The target is a SpoIIAA-like protein from an unclassified Syntrophorhabdus, and the binder is a nanobody. Residues are numbered sequentially along each chain.

Target sequence: MGVILQQEEDNVRVLRVEGILRKSEFDAVIKPEAEQWGPQTRVRLLVLAEGFQGWERSEEWGDISFILKYGDRIDRIAIVADQKWETELLIFAAAGLRRAPVKFFPLRQIGSARAWLREKG

Starting nanobody, the first baseline: QVQLVESGGGLVRTGGSLRLSCAASGSTLSNSLVKWYRQAPGLQREWIATISSDGSASYASSVEGRFTGSRENEETVYLYLNNLEPEDTAVYYCEVVEVGTFDQYWGQGTQVTVSS

A model of the two together, with the target as the first chain:
């Protein structure tokens, strides 16, 4: 299993990604979580992608209808990964979001990513 | 099918410069990321640069400040290699990643050899 979602206290969700990210595995993790979000839910996502090795090729990645519906509940996304993936991960995470800032952090800066997720604003 | 051709490699002395190109046929690069990699014999392929569709670029620390990527048009991306050192000797590859599908295309590579 290459995708795991964990809840932490303080409205933080941690998404761990290893290997090739497959659309079906991503959806199986994120959709049940997001469907529990009420209209007043606010979450902050930490994406830990140290073991990320790229994307399954799929036209299904073009379907962003789900994130358009629930993306307003996301206040911030912090991404921790190898720099070679920075641009792709930023594009993917920002797709369909309206206002949530998305910030990339190198692998050794997970502490900075967690601090940024806790900032007010 | 998209086909990619790298060119511009060759033999150059330490401190020299080269311009590599990644040219597409059968499609355009306007909605794609262009990534550059290099591989010396017996070593793993190393990511060195990403040039986004808007022309912005990021670089591995091993080449930052010496290499510059740019888009020239919808079909061609360049990588300028400056202040080359023998450690830069490798086959250089471009990879094109289609943003909406993550379809990936690779060229055949172009050899860069840096002599002392």
């Amino acid at each position: 299993m290459g995708v795991i979602l964990q809840q932490e206290e303080d409205n933080v969700r941690v998404l761990r990604v290893e290997g090739i990210l497959r659309k079906s595995e991503f959806d199986a993790v994120i959709k049940p979580e997001a469907e529990q979000w009420g209209p007043q839910t606010r979450v902050r996502l930490l994406v830990l992608a140290e073991g990320f090795q790229g994307w399954e090729r799929s036209e299904e990645w073009g379907d962003i209808s789900f994130i358009l519906k629930y993306g307003d509940r996301i206040d911030r996304i912090a991404i921790v990964a190898d720099q070679k993936w920075e641009t792709e991960l930023l594009i993917f995470a920002a797709a369909g979001l309206r206002r949530a800032p998305v910030k990339f952090f190198p692998l050794r800066q997970i502490g900075s990513a967690r601090a940024w997720l806790r900032e007010k604003g | 099918q998209v086909q990619l051709v790298e060119s511009g490699g060759g033999l150059v002395r330490t401190g020299g410069s080269l311009r590599l190109s990644c040219a597409a046929s059968g499609s355009t690069l306007s909605n794609s990321l262009v990534k550059w990699y290099r591989q010396a014999p017996g070593l793993q392929r190393e990511w060195i640069a990403t040039i986004s569709s808007d022309g912005s670029a990021s670089y591995a620390s091993s080449v930052e400040g010496r290499f510059t990527g740019s888009r020239e048009n919808e079909e061609t991306v360049y990588l300028y290699l400056n202040n080359l050192e023998p450690e830069d000797t490798a086959v250089y590859y471009c990879e094109v990643v289609e943003v909406g599908t993550f379809d990936q295309y690779w060229g055949q590579g172009t050899q860069v050899t840096v002599s002392s």

Every structure and every change in binding described here comes from a computer model's prediction; nothing was measured in the lab.

The first step combines two substitutions in CDR3, V97R and G100Q. In the baseline, Val97 only grazes the target's Glu88, while Gly100 lies loosely near the target's Ser58, Trp61 and Gly62. The pair is predicted to be strongly deleterious, so the baseline stays. The model no longer settles on a reliable placement for the binder, which leaves no new contacts to read. Arginine's charge is opposite to that of Glu88, yet no benefit appears. Perhaps a long, charged chain suits position 97 less well than a small, nonpolar one, though the pair does not show which substitution does the harm.

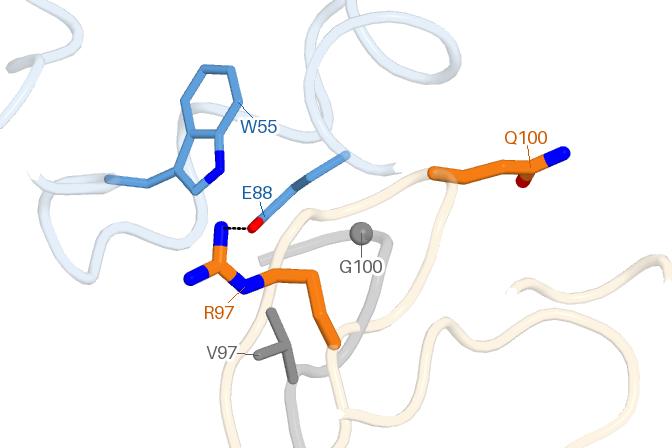
Close-up of V97R and G100Q, old side chains in gray and new ones in orange, with the target's Trp55 and Glu88 in blue. Here and below, any dashes link polar atoms that lie close in one sampled model; the text counts only contacts that most of the models share.

The next step pairs S58N in CDR2 with Q104P in CDR3. The binder's Ser58 lightly touches the target's Thr87, and Gln104 does the same with Trp55 and Arg57. Computed binding goes down sharply, and the baseline is kept. Again the predicted complex is too uncertain to interpret. Proline is a stiff residue, so it may disturb the shape of the CDR3 loop, but asparagine at 58 changes at the same time and cannot be cleared from this result alone.

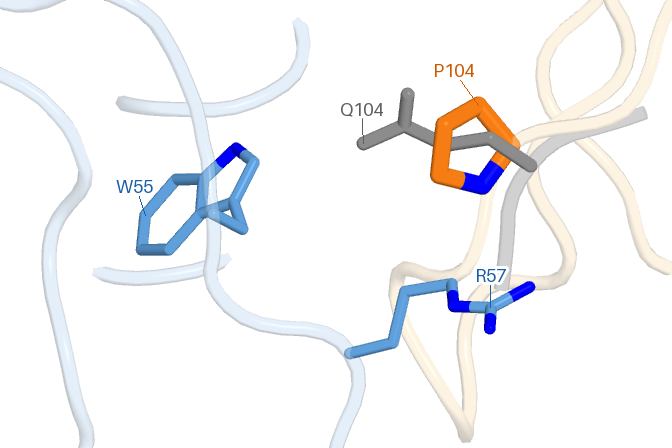
Close-up of Q104P, laid onto the earlier design's pose, with the target's Trp55 and Arg57.

Now L33F in CDR1 comes together with D103N in CDR3. Leu33 presses against the target's Thr87, Glu88 and Ile91; Asp103 has a slight contact with Arg57. This version is a poorer predicted binder, and the baseline does not change. Phe33 still reaches the same three residues, and Asn103 still grazes Arg57. The losses are next door: Lys35 gives up its side-chain hydrogen bond to the backbone of the target's Lys84, and Thr50 moves off Thr87. The larger aromatic ring may be crowding these neighbors.

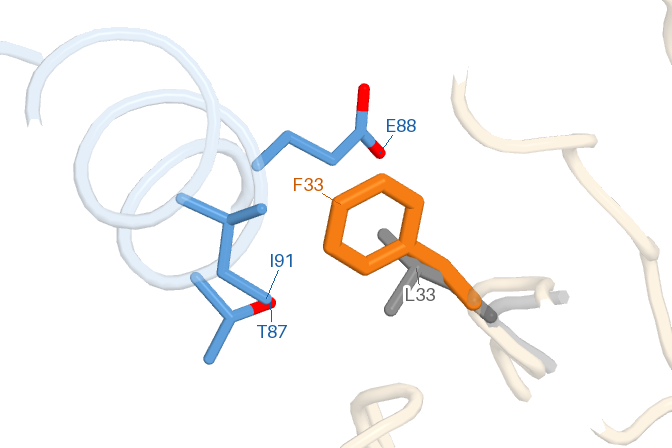
Close-up of L33F, with the target's Thr87, Glu88 and Ile91.

A57T in CDR2 and G100Y in CDR3 make up the following step. Ala57 has no lasting contact with the target, and Gly100 still sits loosely by Ser58, Trp61 and Gly62. Together the substitutions are predicted to be neutral, and the baseline remains in place. Thr57 also finds nothing to hold. Tyr100 forms a hydrogen bond between its own backbone and that of the target's Gly62, a contact that does not depend on the tyrosine ring. Why this extra bond brings no predicted gain is not clear from the contacts.

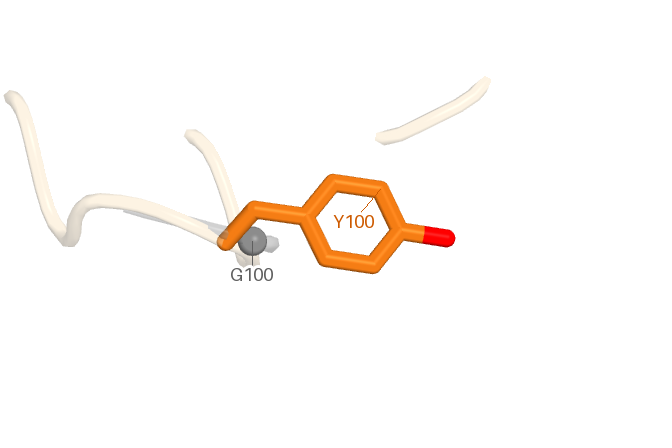
Close-up of G100Y, where no target residue is close enough to be drawn.

The next step brings in S52Y in CDR2 and, once more, D103N in CDR3. Ser52 skims the target's Thr87, and Asp103 skims Arg57. The result is expected to be a much weaker binder, so the baseline holds. No dependable arrangement of the complex comes out of the model. Tyrosine is far bulkier than serine, so a likely cause is lack of room beside Thr87, although D103N is present here as well.

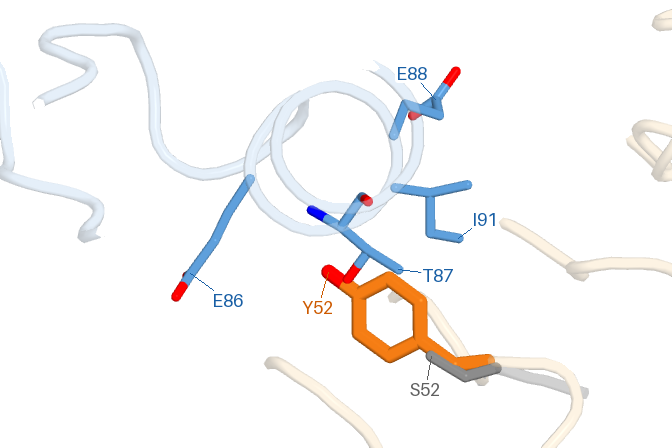
Close-up of S52Y, laid onto the earlier design's pose, with the target's Glu86, Thr87, Glu88 and Ile91.

Position 52 changes again, this time by S52N, alongside V99Y in CDR3. Ser52 makes only a light contact with Thr87, and Val99 a similarly light one with the target's Ile91. Computed binding falls by a large margin, and the baseline is retained. Both new side chains actually make firmer contact than the old ones, Asn52 with Thr87 and Tyr99 with Ile91. The listed contacts therefore do not explain the drop; they show that more touching does not guarantee better predicted binding.

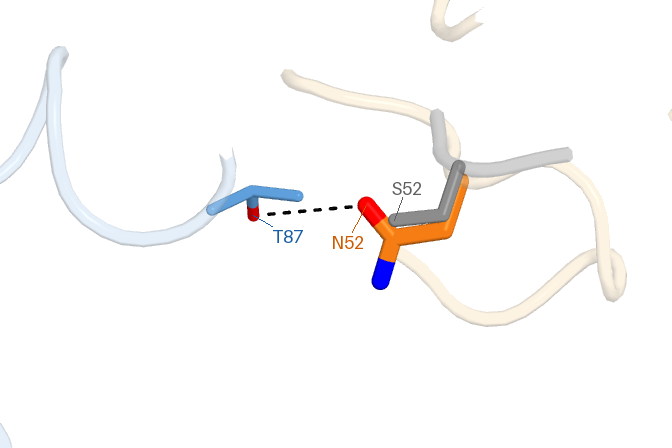
Close-up of S52N, with the target's Thr87.

Two CDR2 residues change in the next step, T50V and S58A. Thr50 rests firmly against the target's Thr87, and Ser58 brushes the same residue. The pair is predicted to be strongly deleterious, and the baseline goes on unchanged. The modelled complex loses its definition. Each substitution removes a hydroxyl group while leaving the side chain small, so lost polarity near Thr87 is a plausible reason, with the two positions sharing the suspicion.

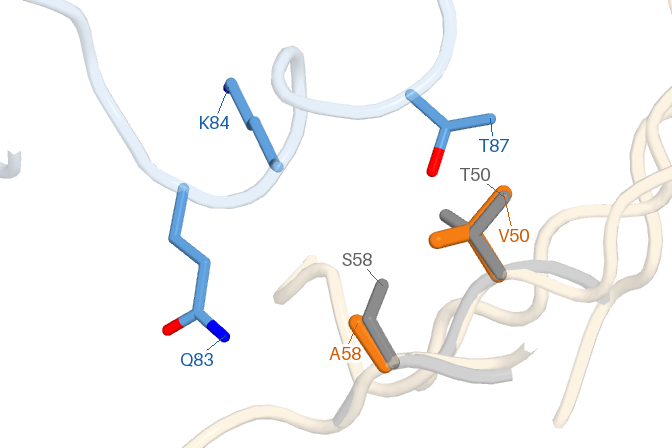
Close-up of T50V and S58A, laid onto the earlier design's pose, with the target's Gln83, Lys84 and Thr87.

Y59Q in CDR2 joins D103A in CDR3. Tyr59 holds the target's Gln83 through a hydrogen bond from its backbone, and Asp103 has its slight contact with Arg57. This design is expected to be a stronger binder and becomes the new baseline. Gln59 keeps the bond to Gln83, as a backbone contact can survive a change of side chain. Ala103 now sits snugly against Arg57. Its small, nonpolar side chain may allow that closer approach, but the gain belongs to the pair.

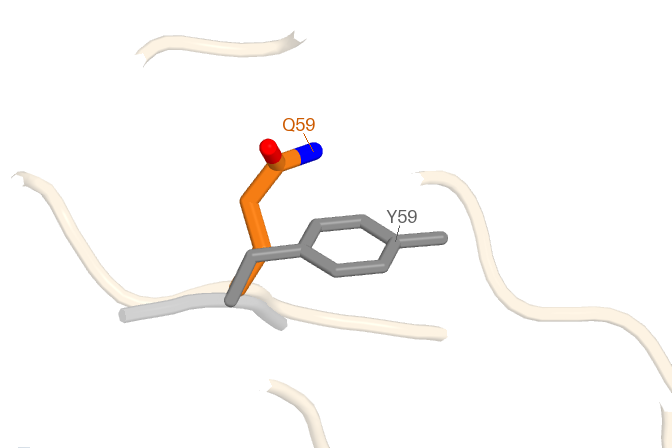
Close-up of Y59Q, where no target residue is close enough to be drawn.

From this baseline, Q59Y restores the original tyrosine in CDR2, and G100Y returns in CDR3. Gln59 has its backbone hydrogen bond to Gln83; Gly100 lies loosely near Ser58, Trp61 and Gly62. Computed binding goes up, and the new baseline carries Tyr59 and Tyr100 along with Ala103. Tyr59 keeps the bond to Gln83, while Tyr100 gains the backbone-to-backbone bond with Gly62. That bond may help, but it came with no predicted gain when G100Y was paired with A57T, so the credit stays undivided.

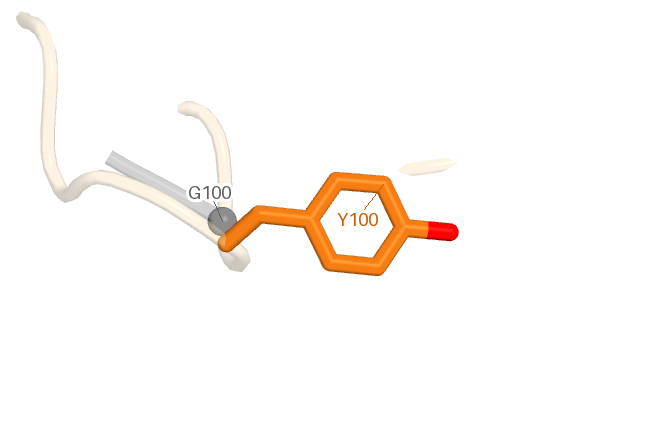
Close-up of G100Y in the newer baseline, where no target residue is close enough to be drawn.

The next step changes an aliphatic residue to an aromatic one, L33Y in CDR1, and removes a hydroxyl with Y105F in CDR3. Leu33 lies against Thr87, Glu88 and Ile91, and Tyr105 lightly touches Arg57. The design is a far poorer predicted binder, and the baseline stands. Tyr33 keeps all three contacts and the binder's Ser58 gains a hydrogen bond to Thr87, but Phe105 loses Arg57 and Lys35 loses its bond to the backbone of Lys84. As with phenylalanine at 33, a bulky ring may be disturbing Lys35.

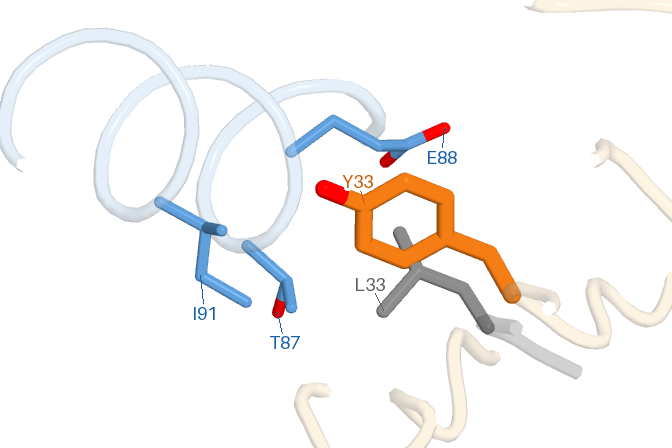
Close-up of L33Y, with the target's Thr87, Glu88 and Ile91.

Position 33 is now shortened by L33V, in company with S58N in CDR2. Leu33 still spans Thr87, Glu88 and Ile91, and Ser58 just reaches Thr87. Together they are predicted to be beneficial, and the baseline moves on to Val33 and Asn58. Val33 keeps only Thr87, while Asn58 lightly meets Gln83 and Glu86 as well as Thr87. Asparagine's polar side chain plausibly suits these polar neighbors. Since S58N was also present in the failed pairing with Q104P, its value seems to depend on its company.

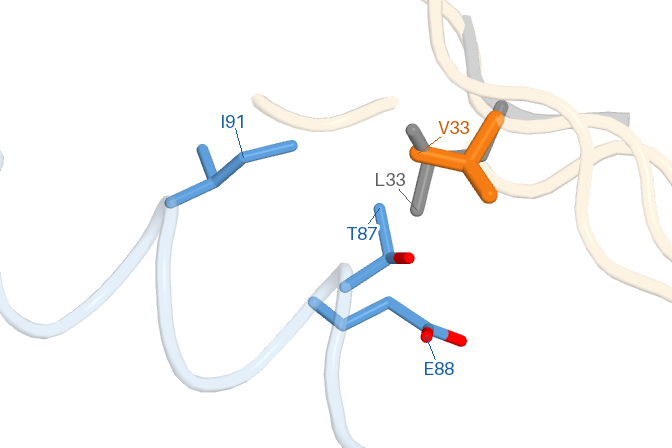
Close-up of L33V, with the target's Thr87, Glu88 and Ile91.

V33I in CDR1 and A103I in CDR3 both enlarge nonpolar side chains. Val33 rests on Thr87, and Ala103 on Arg57. The change is expected to give a much weaker binder, so the baseline is not replaced. Ile33 recovers contact with Glu88 and Ile91, and Ile103 stays against Arg57, yet Thr101 loses its backbone-to-backbone hydrogen bond with the target's Ser58. The extra bulk at 103, two residues away, is a possible cause.

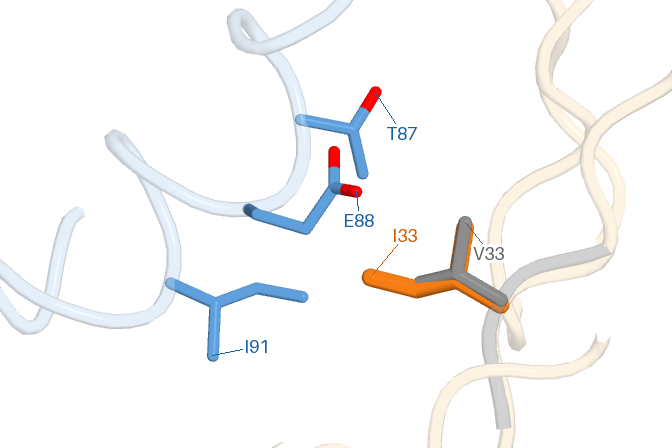
Close-up of V33I, with the target's Thr87, Glu88 and Ile91.

A103I appears again, now beside Q104P. Ala103 lies against Arg57, while Gln104 has no lasting contact in this baseline. Computed binding drops heavily, and the baseline is left as it was. Ile103 and Pro104 both press on Arg57, Tyr100 gains its backbone bond with Gly62, and Phe102 adds a contact with Glu88. Against these gains, Thr101 once more loses its bond to Ser58. That loss accompanies A103I both times, which fits the idea that isoleucine is too large here, though Q104P may contribute.

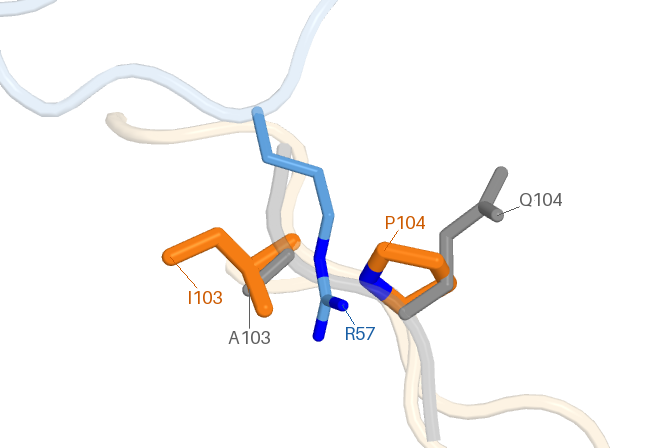
Close-up of A103I and Q104P, with the target's Arg57.

Neighboring CDR2 residues change next, through N58F and Y59V. Asn58 lightly touches Gln83, Glu86 and Thr87, and Tyr59 holds Gln83 by its backbone hydrogen bond. The pair is predicted to be strongly deleterious, and the baseline persists. Phe58 is left with only a faint contact to Thr87, and Val59 grazes Gln83 without the hydrogen bond. Losing that bond probably matters, but replacing a polar residue with a large nonpolar one at 58 may matter too.

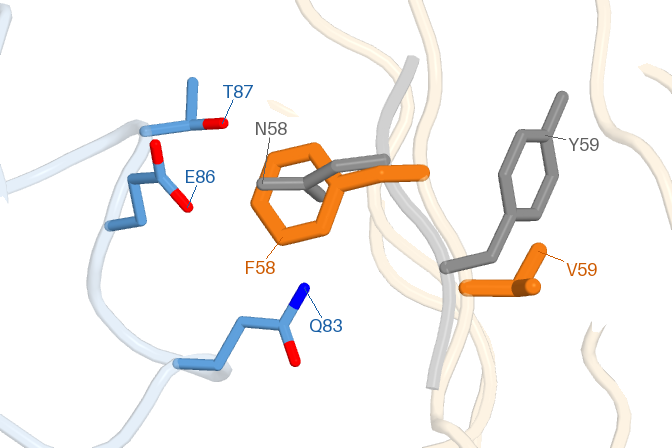
Close-up of N58F and Y59V, with the target's Gln83, Glu86 and Thr87.

V33L brings leucine back to CDR1, and V99I lengthens a nonpolar side chain in CDR3. Val33 sits on Thr87, and Val99 on Ile91. The outcome is predicted to be neutral, so the baseline is unchanged. Leu33 regains Glu88 and Ile91, whereas Ile99 holds Ile91 less firmly than valine did. All these side chains are nonpolar and similar in size, which may be why gain and loss roughly cancel.

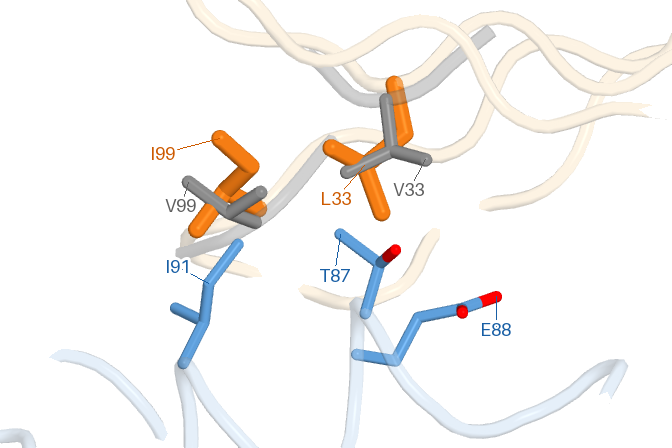
Close-up of V33L and V99I, with the target's Thr87, Glu88 and Ile91.

In CDR2, T50K and N58G come together. Thr50 lies against Thr87, and Asn58 has its light contacts with Gln83, Glu86 and Thr87. This is a much poorer predicted binder, and the baseline survives. The model offers no trustworthy placement. Lysine is much longer than threonine and carries a charge, so it may not fit where Thr50 sat; glycine also strips away the side chain at 58, and the two effects cannot be separated.

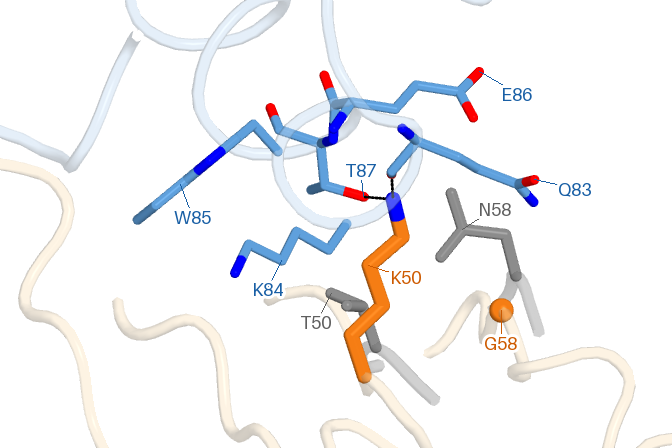
Close-up of T50K and N58G, laid onto the earlier design's pose, with the target's Gln83, Lys84, Trp85, Glu86 and Thr87.

V33I returns, this time with Y100N in CDR3. Val33 rests on Thr87, and Tyr100 hovers near Ser58, Trp61 and Gly62. Computed binding stays about level, and the baseline is kept. Ile33 again reaches Glu88 and Ile91 as well as Thr87, and Asn100 forms the backbone-to-backbone bond with Gly62. Since Ile33 is tolerated here, A103I looks the likelier source of the trouble when those two were combined.

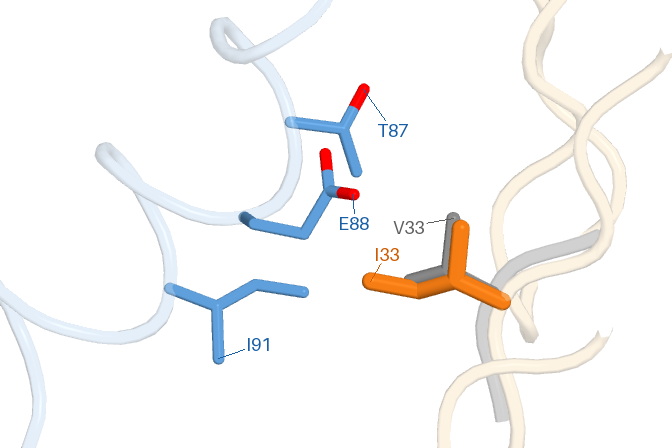
Close-up of V33I beside Y100N, with the target's Thr87, Glu88 and Ile91.

The overall best is therefore the baseline that gained Val33 and Asn58. It differs from the start by L33V, S58N, G100Y and D103A, and is expected to be a much stronger binder than the starting nanobody.

Best predicted design: QVQLVESGGGLVRTGGSLRLSCAASGSTLSNSVVKWYRQAPGLQREWIATISSDGSANYASSVEGRFTGSRENEETVYLYLNNLEPEDTAVYYCEVVEVYTFAQYWGQGTQVTVSS

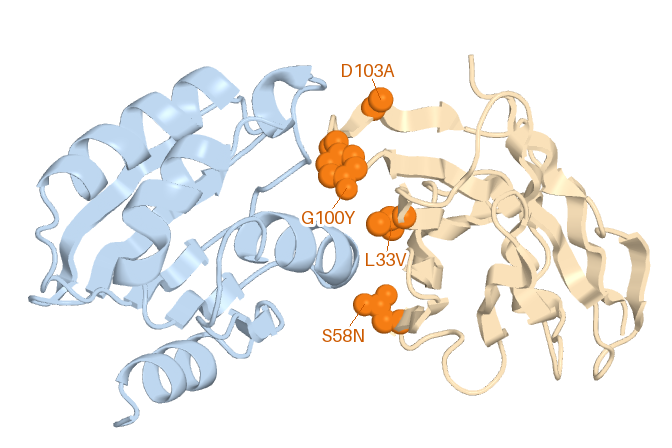
The whole final complex, with the target in pale blue, the binder in pale orange and the side chains that differ from the start as orange spheres.

What the predictions favor is a binder that keeps a few well-placed contacts rather than one that simply adds more. In CDR1, position 33 calls for a modest aliphatic side chain against Thr87: valine, leucine and isoleucine all appear acceptable, while both aromatic versions sit in weaker pairs and cost Lys35 a bond. Lys35 itself pairs its positive charge with Glu88 and bonds to the backbone of Lys84. It was never varied, and neither were Trp47, which covers Gln83 and Lys84, Thr101, which bonds to Ser58, or Phe102, which nestles among Trp55, Trp61 and Phe92. Their contacts argue for leaving them alone.

In CDR2, threonine at 50 and serine at 52 are the safer choices, since every pair that changed either is predicted to be much weaker. Position 58 seems to favor a small or medium polar side chain, and position 59 should keep its backbone bond to Gln83.

In CDR3, a small nonpolar residue suits 103, where alanine appears in the better designs and isoleucine only in poor ones. Valine or isoleucine is acceptable at 99, and 100 tolerates several residues. Proline at 104 and arginine at 97 are best avoided, though each was tested only alongside another substitution.